# Minibinder changes against RNA polymerase sigma-24

The target is RNA polymerase subunit sigma-24 from the Parcubacteria group, possibly just one domain of it. The site is a mostly helical surface assembled from separate stretches of the chain.

Target sequence: MLEGEIDIIELAKKGDQDAFATLYDHYHTPIYRFVVLKVSLRHEAEDLAHEVFLSAWRNLPRFKSRGFPFSSWLYKIARNRVIDYYRTAKPKVDLEDIPQGLTQDDVDHEADLNLDFDLKRVKAAMQTLSPDQQDVLILRYVEDYSPKEISKILKKKEGTIRIIQHRAIKALKEKIS

Starting minibinder, 75 residues: MEEEEEKVLKKALKMVKRYRERRMRRAKRGGGDGSEDSEEEREELLRKVRRYVRKTFITSEEAILYLILAIVYAE

The predicted pose of the binder on its target:
Amino acid sequence: MLEGEIDIIELAKKGDQDAFATLYDHYHTPIYRFVVLKVSLRHEAEDLAHEVFLSAWRNLPRFKSRGFPFSSWLYKIARNRVIDYYRTAKPKVDLEDIPQGLTQDDVDHEADLNLDFDLKRVKAAMQTLSPDQQDVLILRYVEDYSPKEISKILKKKEGTIRIIQHRAIKALKEKIS
Amino acid sequence: MEEEEEKVLKKALKMVKRYRERRMRRAKRGGGDGSEDSEEEREELLRKVRRYVRKTFITSEEAILYLILAIVYAE
Repeated sequence: MLEGEIDIIELAKKGDQDAFATLYDHYHTPIYRFVVLKVSLRHEAEDLAHEVFLSAWRNLPRFKSRGFPFSSWLYKIARNRVIDYYRTAKPKVDLEDIPQGLTQDDVDHEADLNLDFDLKRVKAAMQTLSPDQQDVLILRYVEDYSPKEISKILKKKEGTIRIIQHRAIKALKEKIS
Repeated sequence: MEEEEEKVLKKALKMVKRYRERRMRRAKRGGGDGSEDSEEEREELLRKVRRYVRKTFITSEEAILYLILAIVYAE
């Protein structure tokens, strides 16, 4: 959470562009990380993140926290934009699109990372997860939020967050192994 | 991806893969990979990986996917 965030939000609600730029600078990277793993192409993730903040700017005068953090509202906008993205029918990454012909050899010493192949497999596996599984995985491991913090962001009980986290990891292991 | 990010993530992934291989060898010998010592070793590795990630302010898609891969191997 940004220091002095409540005051900055109130200024931005009144149209203060510098206050909104401060919110953007703080939250853009977490929001970009959140969407980049959910879509097929990097430039589409960049566009979606930008659209999240355009929507946030337009709707900020009506924003009410209702006891939840500002980030919860931003992630809700981001989730909705990802839904809209898939409703407009962009091609999805398929596991069959992963390059074939990468050889296995005894590269465990120096080049045990077949990076391009492994990265494409991880991304495809992430996209097979449920939305809740994706959200919890990203917030827990990429953004390093605690289960308690994620509980407030996603508006789910902490115990539920821990269950979703466990199932997400299990599902990824099955897809990647 | 930045060259420093790539070096840090490759090192973290190599450590996780070595941990996974050692765990699998213990499981084949009938030692069980769910022992308390194995869990402590896993948690220490995950703390190291998270510390590296926080220092680099990872923004590239490739670096984020590396992080996910390292976590999956360690979990």

Every structure and outcome here is computed, with variants compared by how a prediction rates their interfaces, so nothing is measured. Each step changes the baseline, the best design so far. Initially that is the starting binder, which has no reliable position on the target.

## Step 1: Lys17→Leu/Tyr66→Ala

Basically, Lys17→Leu/Tyr66→Ala leaves predicted binding about where it was. Leu17, in the binder's first helix, rests on target Ala111, while Ala66, in the third, only grazes target Leu119. These small nonpolar contacts apparently add little, and neither change is kept.

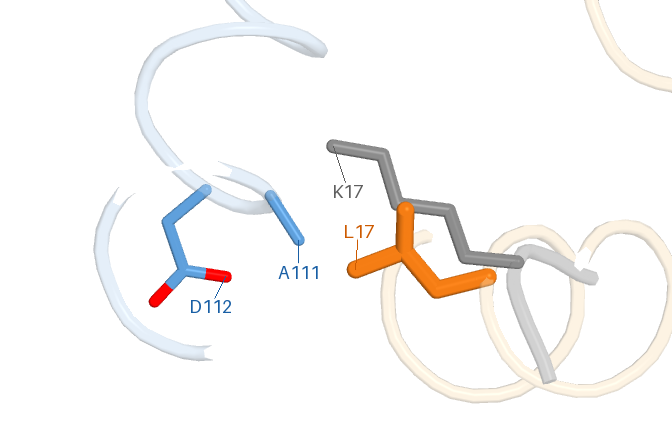
Lys17→Leu near target Ala111 and Asp112, with the old binder overlaid on the new pose (old side chain gray, new orange, target residues blue). Here and below, any dashes link polar atoms that lie close in one sampled model; only those that persist from model to model count as bonds in the text.

## Step 2: Arg50→Ile/Ile64→Glu/Leu69→Lys/Glu75→Arg

This variant probably binds less strongly, going by the prediction, and is dropped. It has no dependable placement, so contacts cannot explain the loss. Charging two hydrophobic positions in the third helix, 64 and 69, is one possible cause.

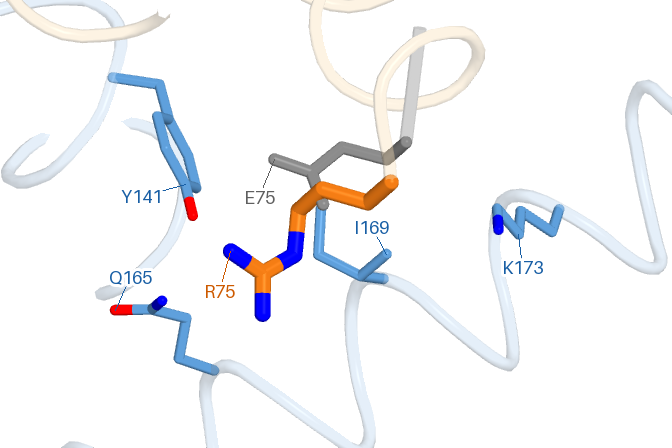
Glu75→Arg with target Tyr141, Gln165, Ile169 and Lys173.

## Step 3: Arg50→Ala/Arg54→Glu/Phe57→Leu/Leu67→Tyr

Now, when it comes to these four changes, predicted binding gets worse. They remove two positive charges from the second helix, shrink a loop residue and enlarge a third-helix leucine. Without a trustworthy pose the cause stays open, and the starting design remains the baseline.

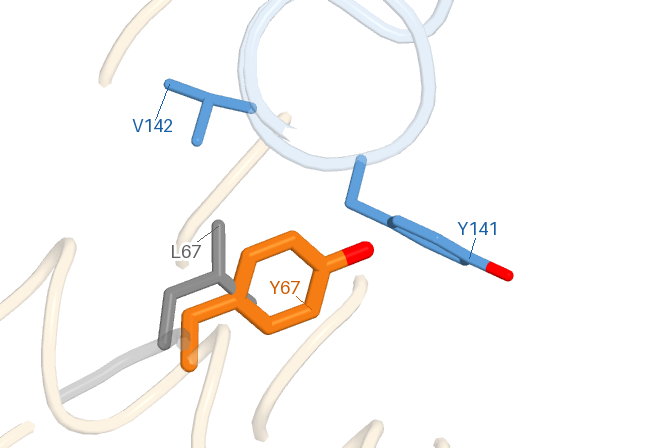
Leu67→Tyr with target Tyr141 and Val142.

## Step 4: Lys10→Arg/Glu61→Leu/Ile64→Leu/Ile71→Val

This variant will presumably bind more strongly than the baseline, the model suggests, and all four changes carry forward. The third helix now has a defined position: Leu61 sits against target Val36 and Ser40, Leu64 against target Arg33 and Leu37, and Val71 against target Tyr141. Arg10 has no consistent partner. Replacing a charge with leucine beside a valine makes chemical sense, though no change is tested alone.

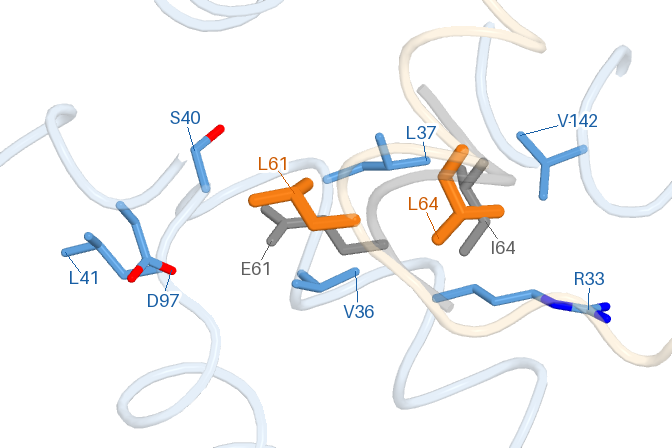
Glu61→Leu and Ile64→Leu with target Arg33, Val36, Leu37 and Ser40.

## Step 5: Leu67→Tyr/Val72→Tyr

Basically, Leu67→Tyr/Val72→Tyr pushes predicted binding sharply downward and is discarded. In the baseline, Leu67 meets target Val142, and Val72 nestles against target Leu172, Lys173 and Ile176. The variant loses its defined pose, perhaps because these spots cannot accommodate large rings with polar tips.

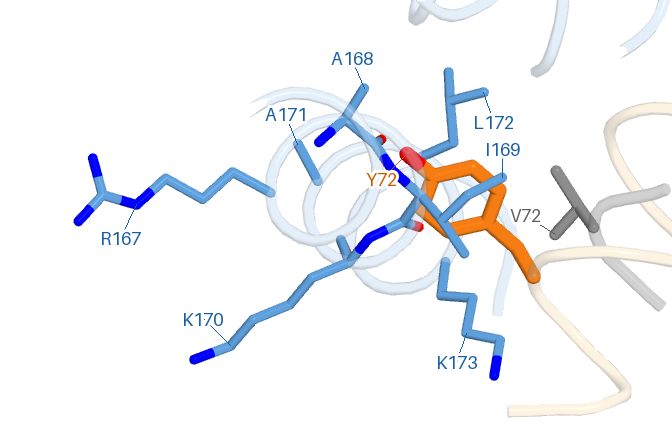
Val72→Tyr overlaid on the earlier pose, near target Ile169, Leu172 and Lys173.

## Step 6: Leu65→Phe/Leu69→Gln

The Leu65→Phe/Leu69→Gln variant is predicted to bind less strongly and is not kept. Leu65 had contacted target Leu37, Val122 and Lys123, and Leu69 target Asp118, Val122 and Ile176. Placement becomes uncertain. Phenylalanine may crowd its neighbors, or glutamine may be too polar for this largely greasy patch.

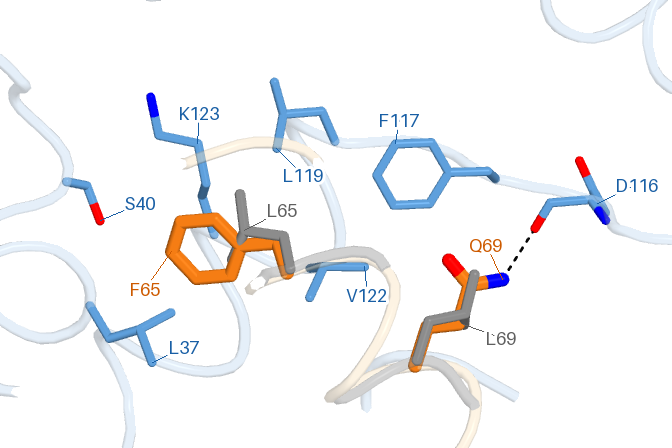
Leu65→Phe and Leu69→Gln with target Leu37, Leu119, Val122 and Lys123.

## Step 7: Glu6→Lys/Phe57→Asn/Leu64→Trp/Val71→His

With this set, modelled binding gets worse, so the baseline stands. Glu6 had no regular partner and Phe57 only brushed target Arg33. Suspicion therefore falls on bulky Trp64, replacing the leucine against target Arg33 and Leu37, and polar His71, replacing the valine against target Tyr141. No reliable pose survives to check this.

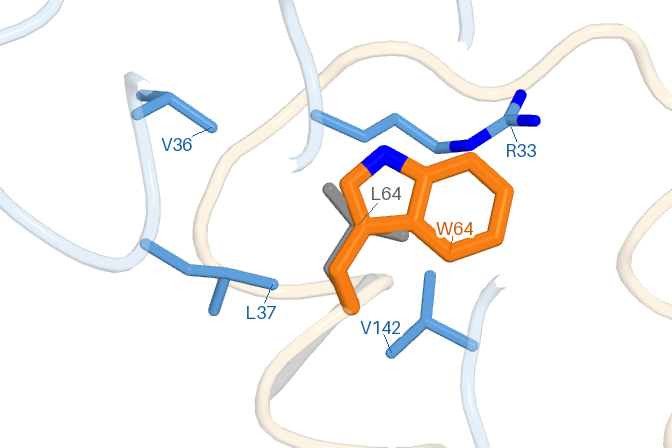
Leu64→Trp with target Arg33, Val36, Leu37 and Val142.

## Step 8: Arg10→Leu/Leu61→Phe

The Arg10→Leu/Leu61→Phe variant is expected to bind on par with the baseline, which stays. Phe61 retains the contacts with target Val36 and Ser40 and also reaches target Lys123, so this position seems to have room for a ring. Leu10 skims target Leu102 and Asp106, and binder Arg54 gains a salt bridge to target Asp144, without net benefit.

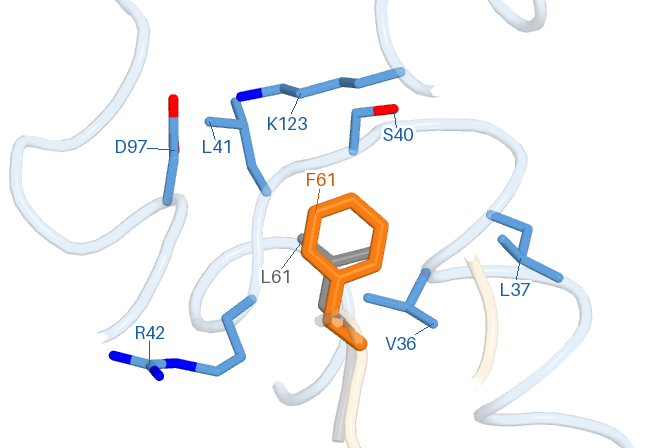
Leu61→Phe with target Val36, Ser40 and Lys123.

## Step 9: Glu6→Leu/Leu13→Phe

Basically, Glu6→Leu/Leu13→Phe moves predicted binding nowhere much, and neither is kept. Leu6 finds target Leu102, while Phe13 leans on target Leu115 as the leucine did. Binder Arg54 again pairs with target Asp144, and binder Glu62 meets target Ile98. Extra hydrophobic bulk on the first helix appears tolerated but unrewarded.

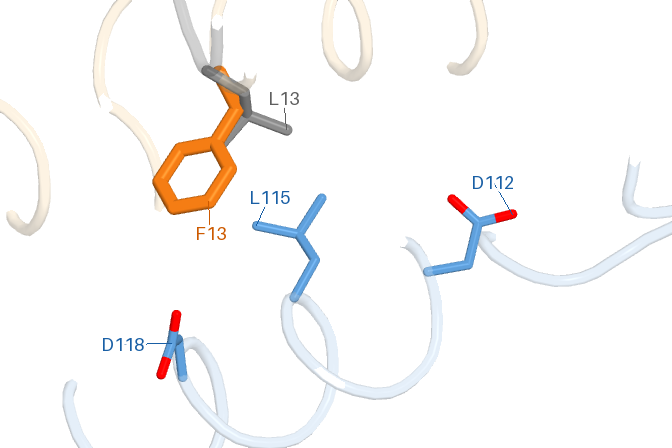
Leu13→Phe with target Asp112, Leu115 and Asp118.

## Step 10: Arg10→His/Val53→Gln/Leu61→Asn/Glu62→Tyr

This variant probably binds less strongly, according to the model, and is set aside. Arg10 had no steady partner, and Val53 only lightly touched target Arg33 and Val142. The likelier costs are putting polar asparagine where Leu61 covered target Val36, and removing Glu62's salt bridge to target Arg42. The variant's position is unresolved.

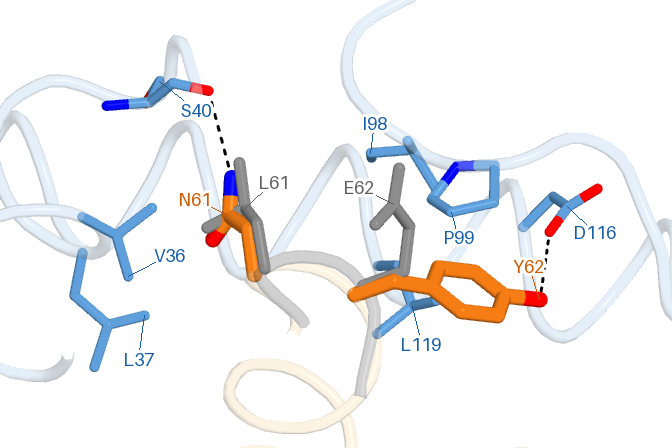
Leu61→Asn and Glu62→Tyr with target Val36, Ser40 and Leu119.

## Step 11: Glu6→Arg/Tyr66→Leu

Now, when it comes to Glu6→Arg/Tyr66→Leu, predicted binding gets better, and both join the baseline. Where Glu6 had no partner, Arg6 forms salt bridges with target Asp112 and Asp116 and hydrogen bonds to the Asp112 backbone. Nearby, binder Arg10 pairs with target Asp108, and binder Leu9 meets target Leu115.

Leu66 only grazes target Leu119, whereas the tyrosine lay against both Leu115 and Leu119. Matching positive charge to the acidic stretch is thus the likelier explanation, although the changes are not separated.

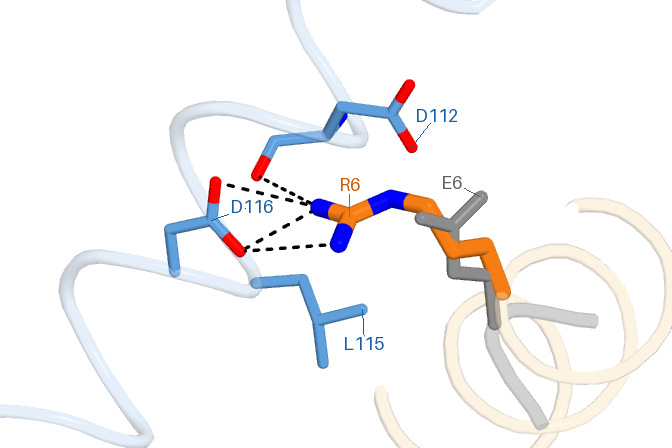
Glu6→Arg with target Asp112, Leu115 and Asp116, the old binder overlaid on the new pose.

## Step 12: Leu9→Ile/Leu64→Val

The Leu9→Ile/Leu64→Val variant is expected to bind more weakly than the baseline and is dropped. Ile9 still contacts target Leu115, and Val64 keeps target Arg33 and Leu37 while adding Val142. However, binder Arg10 loses its bridge to target Asp108, and binder Leu65 leaves target Leu37. Branching next to the backbone may subtly shift the helices.

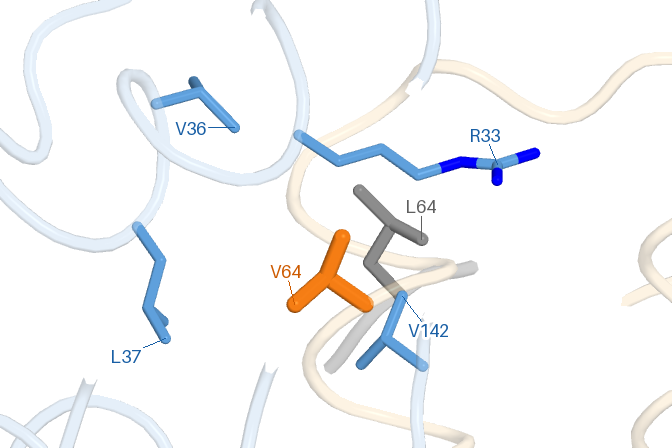
Leu64→Val with target Arg33, Leu37 and Val142.

## Step 13: Arg50→Ala/Val71→Ile

Basically, Arg50→Ala/Val71→Ile leaves computed binding about level, so the baseline holds. Ala50 gives up the salt bridge to target Asp144, while Ile71 meets target Tyr141 as valine did. That bridge looks dispensable here, and position 71 seems to accept either side chain.

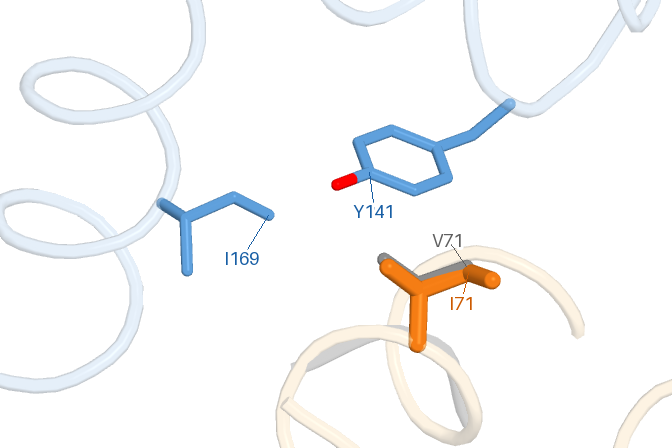
Val71→Ile with target Tyr141 and Ile169.

## Step 14: Arg10→His/Val72→Gln

The Arg10→His/Val72→Gln variant is predicted to bind far less strongly and is discarded. It has no reliable pose. Mostly neutral histidine replaces an arginine that bridged target Asp108 and Asp112, and glutamine brings an amide to the patch around target Leu172 and Ile176. Both large drops so far involve Val72, which suggests it matters, though each includes another change.

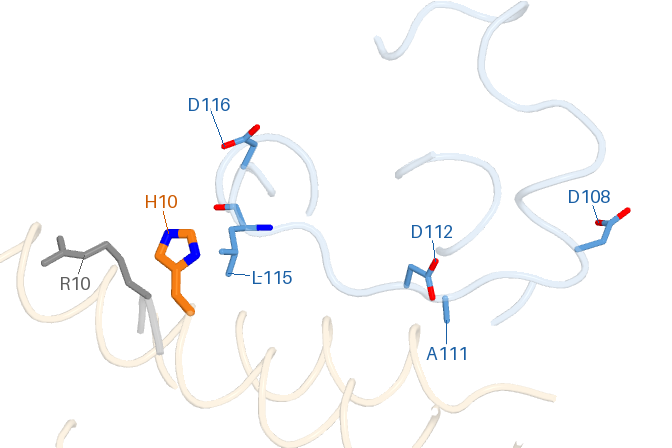
Arg10→His with target Asp108, Ala111 and Asp112.

## Step 15: Gly34→Ile/Ile58→Pro

With Gly34→Ile/Ile58→Pro, predicted binding gets much better, and both loop changes are kept. Residue 34 has no steady target contact before or after. Pro58 preserves the backbone hydrogen bond to target Arg33 but loses isoleucine's contact with target Thr29. Elsewhere, binder Glu43 pairs with target Arg140 and binder Arg50 settles on target Tyr141, while Arg6 lets go of target Asp112.

The changed residues' contacts do not explain so large a gain. Stiffer loops may position the helices better, since proline restricts the backbone and losing glycine reduces flexibility.

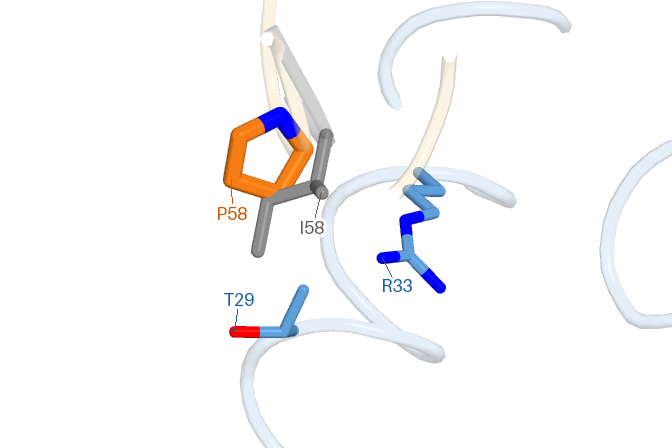
Ile58→Pro with target Thr29 and Arg33.

## Step 16: Glu3→Arg/Leu13→Gly/Pro58→Leu/Tyr73→His

This variant will presumably bind far more weakly than the baseline, by the model's estimate, and is not kept. Arg3 removes a like-charge clash with target Asp112 but finds no partner. Gly13 loses light contacts with target Leu115 and Asp118 and may destabilize its helix. His73 loses the tyrosine's hydrogen bond to target Asp118.

Leu58 keeps the backbone bond to target Arg33, yet the second helix loses contacts with target Arg140, Tyr141 and Val142. That fits the loop-stiffness idea without proving it.

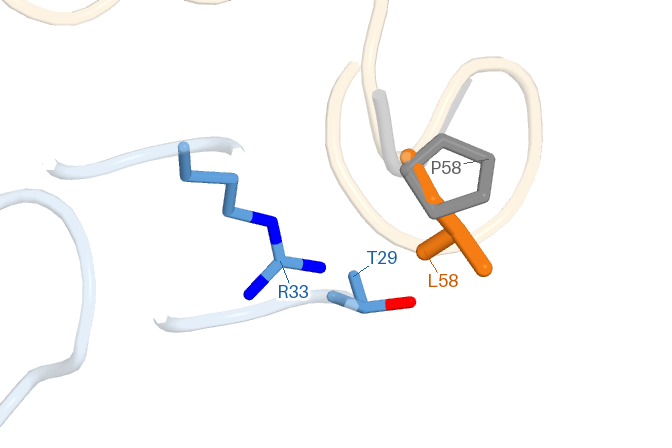
Pro58→Leu with target Thr29 and Arg33.

## Step 17: Arg54→His/Thr59→Leu

Basically, Arg54→His/Thr59→Leu leaves predicted binding roughly unchanged, and neither is adopted. His54 avoids arginine's repulsion with target Arg33 and keeps the hydrogen bond to the target's Val142 backbone, but loses Glu143. Leu59 adds target Thr29 to the existing Tyr32 contact. The first helix gains salt bridges while Glu43 loses its own, so the effects may cancel.

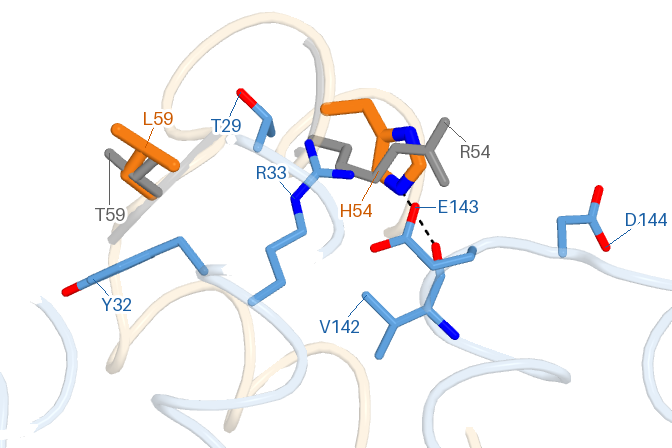
Arg54→His and Thr59→Leu with target Thr29, Tyr32, Arg33, Val142 and Glu143.

## The resulting design

The best design comes from step 15 and carries the changes from steps 4, 11 and 15. It is confidently placed and predicted to bind far better than the start.

Final sequence: MEEEERKVLRKALKMVKRYRERRMRRAKRGGGDISEDSEEEREELLRKVRRYVRKTFPTSLEALLLLILAVVYAE

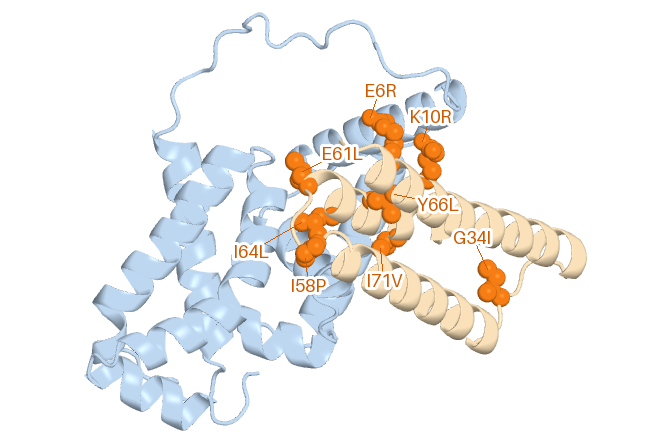
The final complex, with the target pale blue, the binder pale orange and side chains that differ from the start as orange spheres.

## What this target wants

The predictions favor a hydrophobic third helix as the core. Binder Leu61, Leu64 and Leu65 cover the region around target Val36 and Leu37. Leu67, Ile68 and Leu69 span target Val142, Met126, Leu137 and Val122, while Val71 and Val72 meet target Tyr141, Ile169, Leu172 and Ile176. Phenylalanine appears acceptable at 61, and isoleucine at 71.

Around that core, they favor complementary charges: binder Arg6 and Arg10 facing target Asp116 and Asp112, Glu62 facing target Arg42, and Glu43 facing target Arg140. The favored design also has Tyr73 hydrogen bonding to target Asp118, plus Pro58 and Ile34 in the loops. Positions 50, 54 and 59 look more forgiving.

Since changes always come in groups, the warnings are inferences. The predictions argue against polar residues on the hydrophobic face, aromatic rings at 64, 65, 67 or 72, glycine within the first helix, and above all replacing Val72 with anything large or polar.